# Designing a minibinder against a peptidase M23 domain-containing protein

The target was a peptidase M23 domain-containing protein.

Target sequence: MIVFSLLLSVQCLLAPVQTPVAFPYVEPPCEYCAGRRTIDFAQSVGQSVVAPIGGRITFAGTVVDQGYVTIDPSPGTGYGPEVLITVGGLVIDANIASNIVSGRNVQVGERIGVSHGLVRLSMRSIREGQSARYIDPTAFLGRRRPRARLVPHSGVGARRAQIGLTCSASFGR

Starting binder: MKLEKKVKIEGNEKIQKLGIDLNGEIMVMLENPDGDDLIPEPYSKYKKIIESSKASDKKESILTEKEIEEFLKSK

All structures and binding outcomes described here were predicted by a computational model rather than measured.

## The binder's strands and loops around target Tyr32, Phe59 and Val64

In round 1, the binder substitution Glu10→Ile was evaluated against the starting design, which served as the reference, and the prediction for binding was strongly unfavorable. Glu10 had rested on target Tyr32 from a loop, close to the like-charged target Glu31. Removing that repulsion looked chemically reasonable, but the variant could not be placed reliably on the target, so the loss went unexplained.

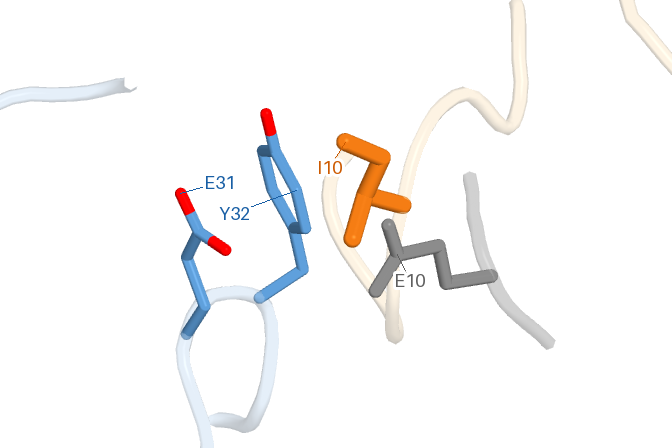
Glu10→Ile overlaid on the earlier pose, with the old side chain in gray, the new one in orange, and target Glu31 and Tyr32 in blue. Throughout, dashed lines are the polar contacts of just the one model drawn; only those that persist from model to model count as bonds in the text.

Round 2 combined Leu18→Val, Asn32→Phe and Leu38→Gln, which greatly weakened the predicted association relative to the reference. Leu18 in strand 2 had paired its backbone with target Val64, loop residue Asn32 had touched target Ala34, and Leu38 in strand 4 had lain against target Tyr32, Arg37 and Tyr134. No dependable complex emerged, and the round could not separate the three effects.

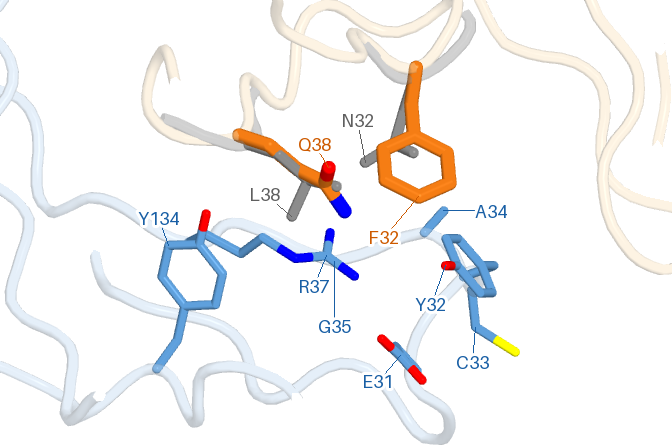
Asn32→Phe and Leu38→Gln, with target residues including Tyr32, Ala34, Arg37 and Tyr134.

With Asn12→His, Lys14→Leu and Glu41→Gln in round 3, the binder was predicted to hold the target far less firmly. Asn12 and Lys14 in strand 2 had both leaned on target Tyr32, and Lys14 had hydrogen-bonded to its backbone. Glu41 in strand 4 had formed a salt bridge with target Arg124. Losing polar contacts may have outweighed relief of the repulsion between Lys14 and target Arg37, but the new pose was too uncertain to tell.

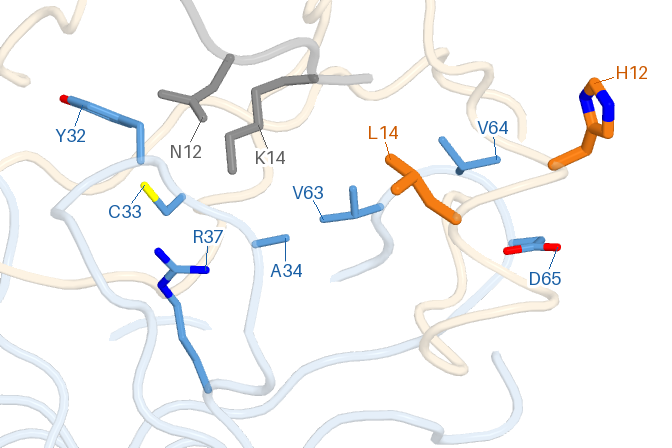
Lys14→Leu and Asn12→His overlaid on the earlier pose, with target residues including Tyr32, Arg37 and Val64.

In round 4, the model's output for Leu18→Arg was severely impaired binding. No trustworthy pose was found. Arginine could in principle have kept the backbone hydrogen bond to target Val64, so that contact did not explain the result. A long, charged side chain may instead have disturbed the packing of strand 2.

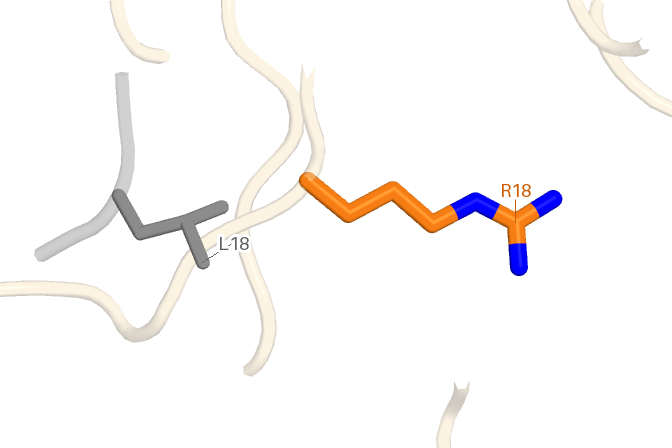
Leu18→Arg overlaid on the earlier pose, with no target residue near enough to be drawn.

What Asn32→Phe did on its own in round 5 was weaken predicted binding. The small, polar asparagine had fitted against target Ala34, whereas the variant had no well-defined placement. An aromatic ring was perhaps too bulky for this loop.

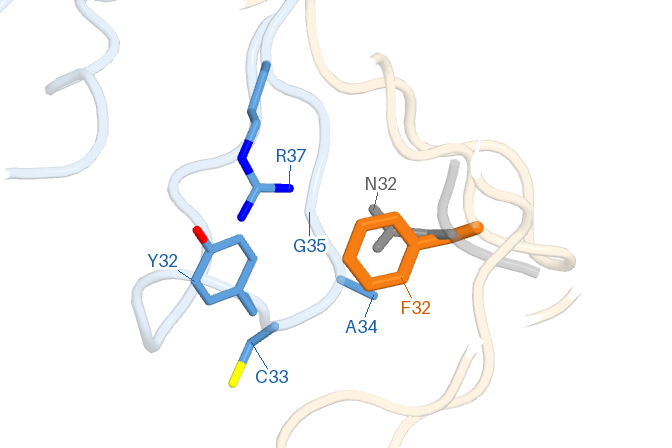
Asn32→Phe with target Tyr32, Cys33, Ala34, Gly35 and Arg37.

Round 6 evaluated Asp21→Trp, and the computed call was strongly unfavorable. Asp21 in strand 2 had sat against target Phe59. Tryptophan might have stacked on that ring, but no reliable complex formed, suggesting too little room for so large a side chain.

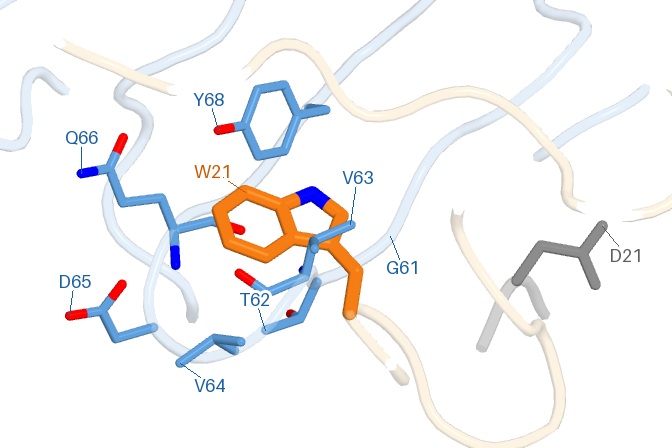
Asp21→Trp overlaid on the earlier pose, with target Gly61 through Gln66 and Tyr68.

Round 7 introduced Glu10→Lys, Lys17→Gly and Leu30→Phe, which sharply weakened the modelled association relative to the reference. Glu10 and strand 3 residue Leu30 had contacted target Tyr32, while Lys17 in strand 2 had covered target Val64. Glycine offers no side chain for packing and tends to destabilize strands, but without a credible pose that remained only one possible cause.

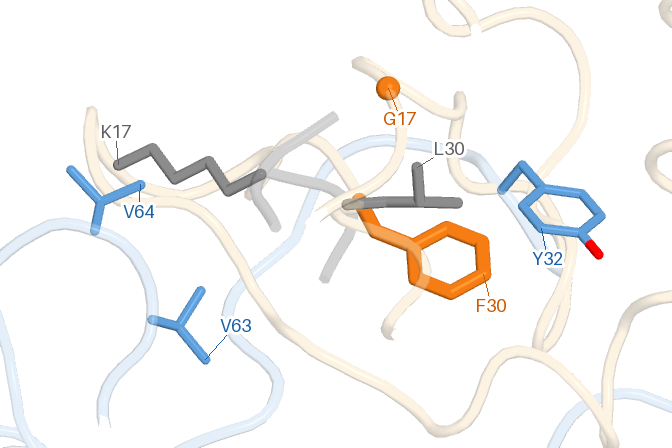
Lys17→Gly and Leu30→Phe overlaid on the earlier pose, with target Tyr32, Val63 and Val64.

With Asn12→Trp, Lys17→Phe and Asp36→Gln in round 8, the binder was expected to grip the target much less firmly. Asn12 and Lys17 had touched target Tyr32 and Val64, respectively, and loop residue Asp36 had made salt bridges with target Arg36 and Arg120. The variant's placement was unresolved. Either the added aromatic bulk or the loss of an acid beside those arginines could have contributed.

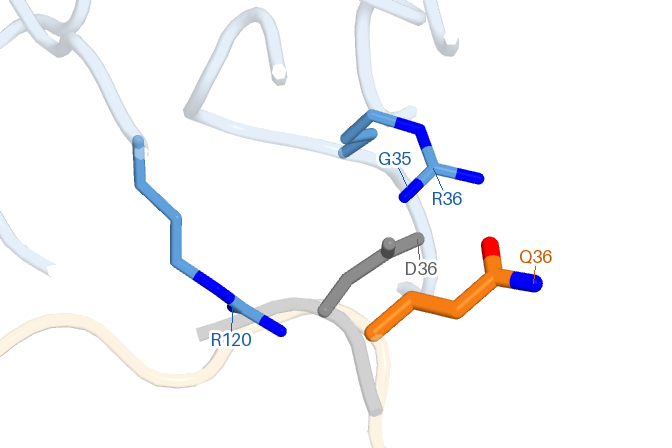
Asp36→Gln with target Gly35, Arg36 and Arg120.

## Binder strands 3 and 4 near target Tyr68, Arg124 and Tyr134

In round 9, the model's output for Leu38→Ala was essentially unaltered binding, and the starting design remained the reference. Leucine had contacted target Tyr32, Arg37 and Tyr134, while alanine only grazed the last of these. Binder Asp36 also lost its salt bridge to target Arg120. Those contacts apparently contributed little in this design.

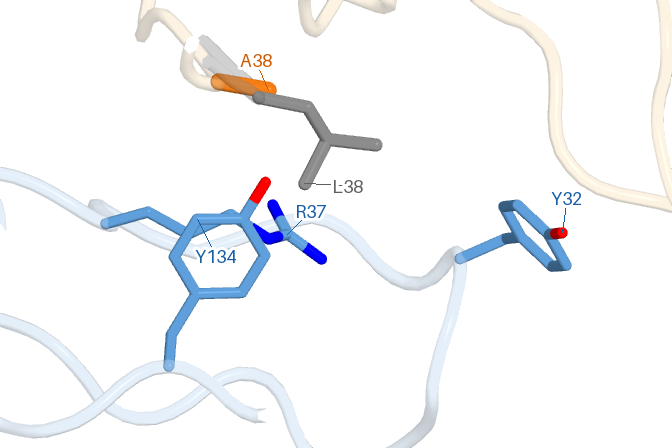
Leu38→Ala with target Tyr32, Arg37 and Tyr134.

What Ile39→Met did in round 10 was strengthen predicted binding, and this variant became the reference. Methionine kept isoleucine's contacts with target Thr86, Ser122, Arg124 and Tyr134, including the hydrogen bond from its backbone to that tyrosine, and also reached target Thr38. Its longer, flexible side chain probably filled the site more fully.

Nearby, binder Asp36 traded its salt bridge with target Arg120 for one with target Arg37, and gained hydrogen bonds to the target backbone at Gly35 and Arg37. Binder Leu22 lost contact with target Ala97.

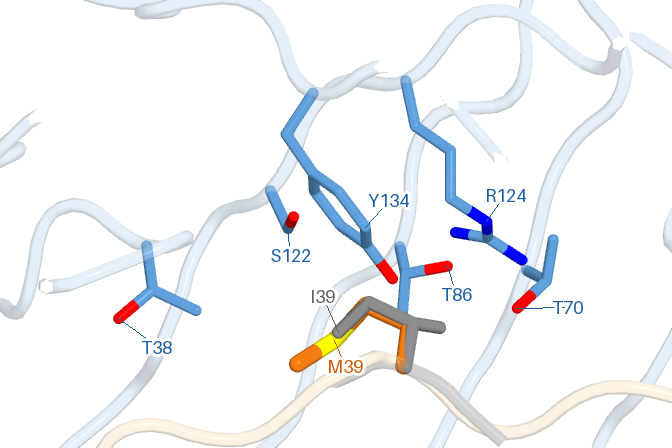
Ile39→Met with target residues including Thr38, Thr86, Ser122, Arg124 and Tyr134.

Round 11 evaluated Lys17→Arg, Met29→Arg and Pro40→His on the Met39 design, and the prediction was strongly unfavorable. Arg17 still touched target Val64. Arg29 in strand 3 kept methionine's contacts with target Val63 and Tyr68 and added a hydrogen bond to the tyrosine, but brought positive charge close to target Arg120. His40 retained proline's contact with target Tyr68 while losing target Phe59 and Val63. Repulsion and poorer coverage of this hydrophobic patch were plausible causes, though neither was isolated.

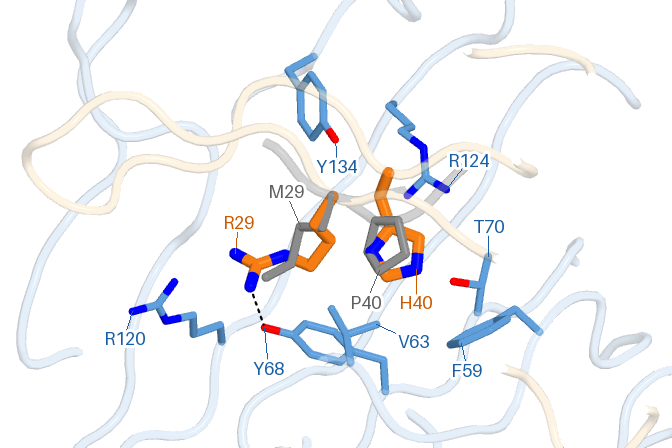
Pro40→His and Met29→Arg, with target residues including Phe59, Val63, Tyr68 and Arg120.

Round 12 brought Pro40→Leu, Glu41→Met and Leu63→Phe, which greatly weakened the computed association relative to the reference. Pro40 had covered target Phe59, Val63 and Tyr68, and Glu41 had paired with target Arg124. Leu63, in a binder loop, had made no steady target contact. The variant could not be positioned with confidence, leaving the responsible change unknown.

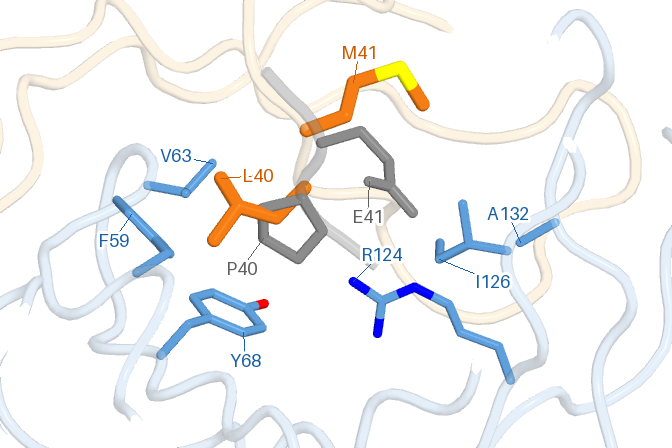
Pro40→Leu and Glu41→Met overlaid on the earlier pose, with target residues including Phe59, Tyr68 and Arg124.

## The surfaces around target Phe59 and Ser131

With Asp21→Ala in round 13, the binder was predicted to hold the target about as firmly, and the substitution was not kept. Alanine still touched target Phe59, and new backbone hydrogen bonds joined binder Ile20 to target Thr62 and binder Leu22 to target Ala60. Losses may have offset these gains: binder Leu22 left target Val101, and binder Pro40 lost its contact with target Phe59 and its hydrogen bond to target Arg124.

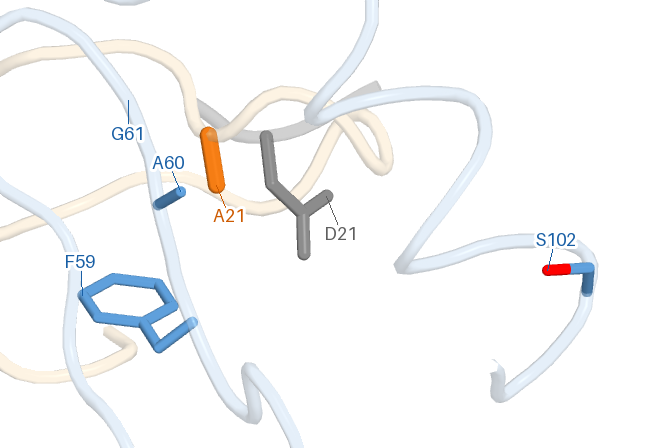
Asp21→Ala with target Phe59, Ala60, Gly61 and Ser102.

In round 14, the model's output for Ile49→Thr was roughly unchanged binding, so the reference stood. Ile49 in helix 1 had rested on target Gln130, and threonine touched both that residue and target Ser131. This polar target loop seemed to accept either branched side chain.

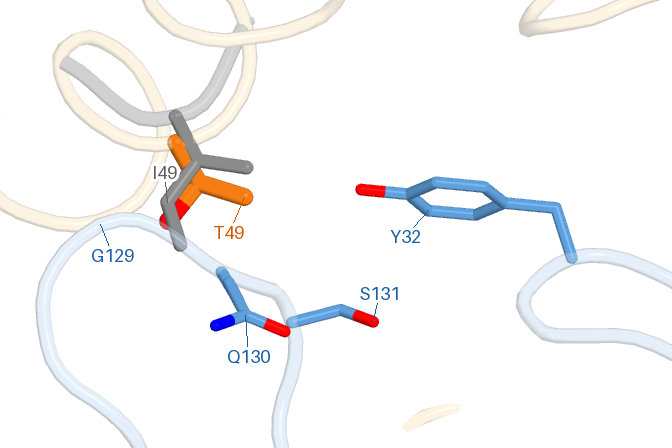
Ile49→Thr with target Tyr32, Gly129, Gln130 and Ser131.

What Met29→Ile, Pro40→Leu and Glu41→Phe did together in round 15 was strengthen predicted binding greatly, and all three joined Met39 in the new reference. Ile29 preserved the packing against target Val63 and Tyr68. Leu40 left proline's patch for target Thr86 and Arg124, and its backbone hydrogen-bonded to target Tyr134. Phe41 gave up the salt bridge to target Arg124 and lay against target Ser131.

Strand 4 appeared to have slid by one residue. Leu40 occupied the former site of Met39, Met39 took over Leu38's contacts with target Tyr32 and Arg37, and binder Asp37 now formed the salt bridge with target Arg37. Elsewhere, binder Asp21 and Asn23 gained hydrogen bonds to target Ser102, and Asp21 also bonded to the backbone of target Ala60. No single substitution could be credited. Pro40→Leu had also featured in the unfavorable round 12, so the accompanying changes evidently mattered.

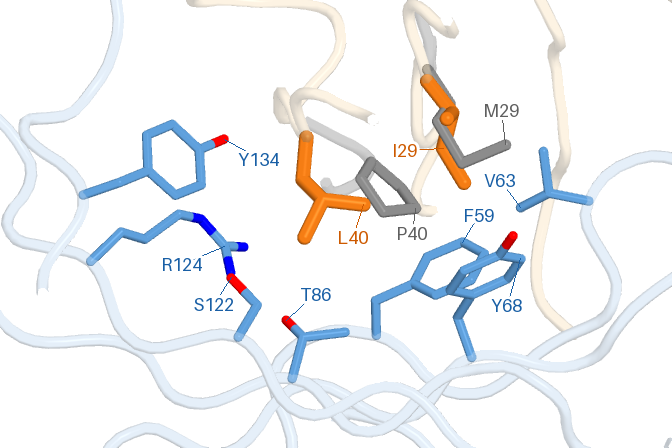
Pro40→Leu and Met29→Ile, with target residues including Val63, Tyr68, Thr86, Arg124 and Tyr134.

## Binder strand 2 along target Phe59 to Val64

Round 16 evaluated Leu18→Lys, and the computed call was strongly unfavorable. Leu18 had only brushed target Val63 and Val64 in this reference, yet the variant lacked any convincing pose. As with arginine in round 4, a positive charge here may have disrupted the binder's own packing.

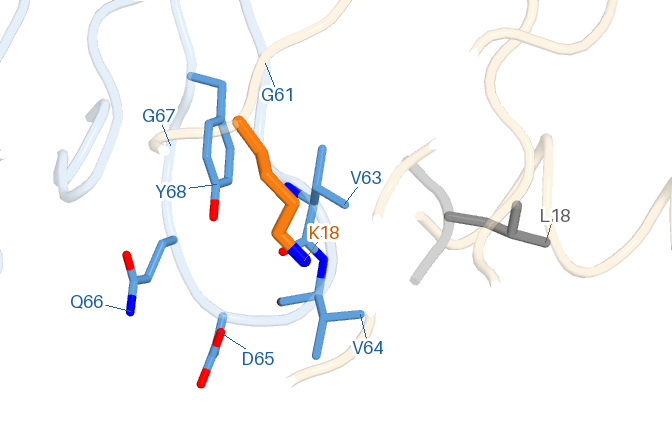
Leu18→Lys overlaid on the earlier pose, with target residues including Val63, Val64 and Asp65.

Relative to the reference, Asp21→Pro in round 17 greatly weakened the predicted association. Aspartate had touched target Phe59 and hydrogen-bonded to target Ala60 and Ser102, whereas proline made no lasting contact. The binder shifted, losing hydrogen bonds from Asn23 to target Ser102 and from Asp36 to target Arg36, along with Leu40's packing against target Thr86. Since alanine had been tolerated earlier, proline's constrained backbone and missing amide hydrogen probably distorted the strand.

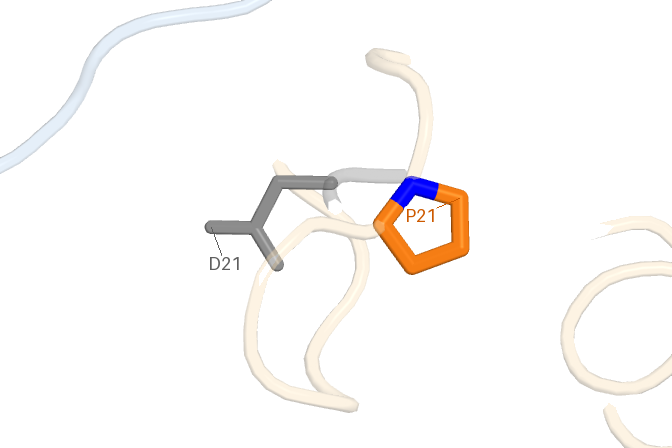
Asp21→Pro with the old binder overlaid on the new pose and no target residue near enough to be drawn.

## The whole interface

The best design came from round 15. It carried Met29→Ile, Ile39→Met, Pro40→Leu and Glu41→Phe, had a confidently modelled interface, and was predicted to bind far better than the start.

Final binder: MKLEKKVKIEGNEKIQKLGIDLNGEIMVILENPDGDDLMLFPYSKYKKIIESSKASDKKESILTEKEIEEFLKSK

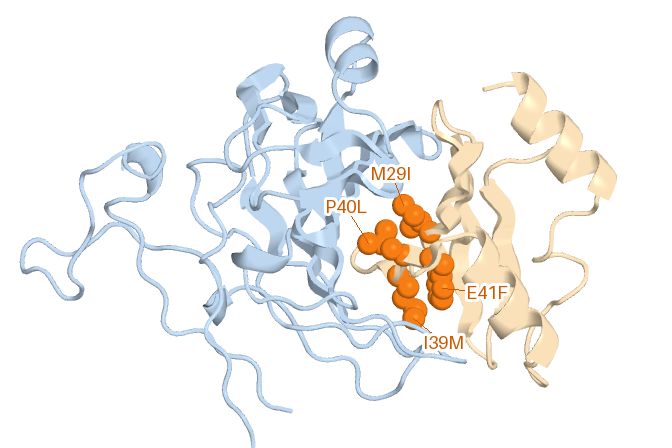
The final complex, with the target in pale blue, the binder in pale orange, and side chains that differ from the start as orange spheres.

The predictions favored hydrophobic side chains on binder strands 3 and 4, in combination: Met27 and Ile29 over target Phe59, Val63 and Tyr68, Met39 against target Tyr32 and Arg37, Leu40 against target Thr86 and Arg124, and Phe41 at target Ser131. Binder Ile9, Glu10, Asn12 and Lys14 surrounded target Tyr32, and binder Lys17 covered target Val64. Small polar residues completed the favored interface, with binder Asp21 and Asn23 bonding to target Ser102 and the acidic loop of Asp36 and Asp37 facing the target's arginines.

The predictions disfavored isoleucine at binder position 10, positive charge at 18, tryptophan or proline at 21, and phenylalanine at 32. Arginine at 29 and histidine at 40 were also suspect, although tested only in combination. Position 49 tolerated threonine, and the salt bridge from position 41 was dispensable when strand 4 found an alternative way to pack.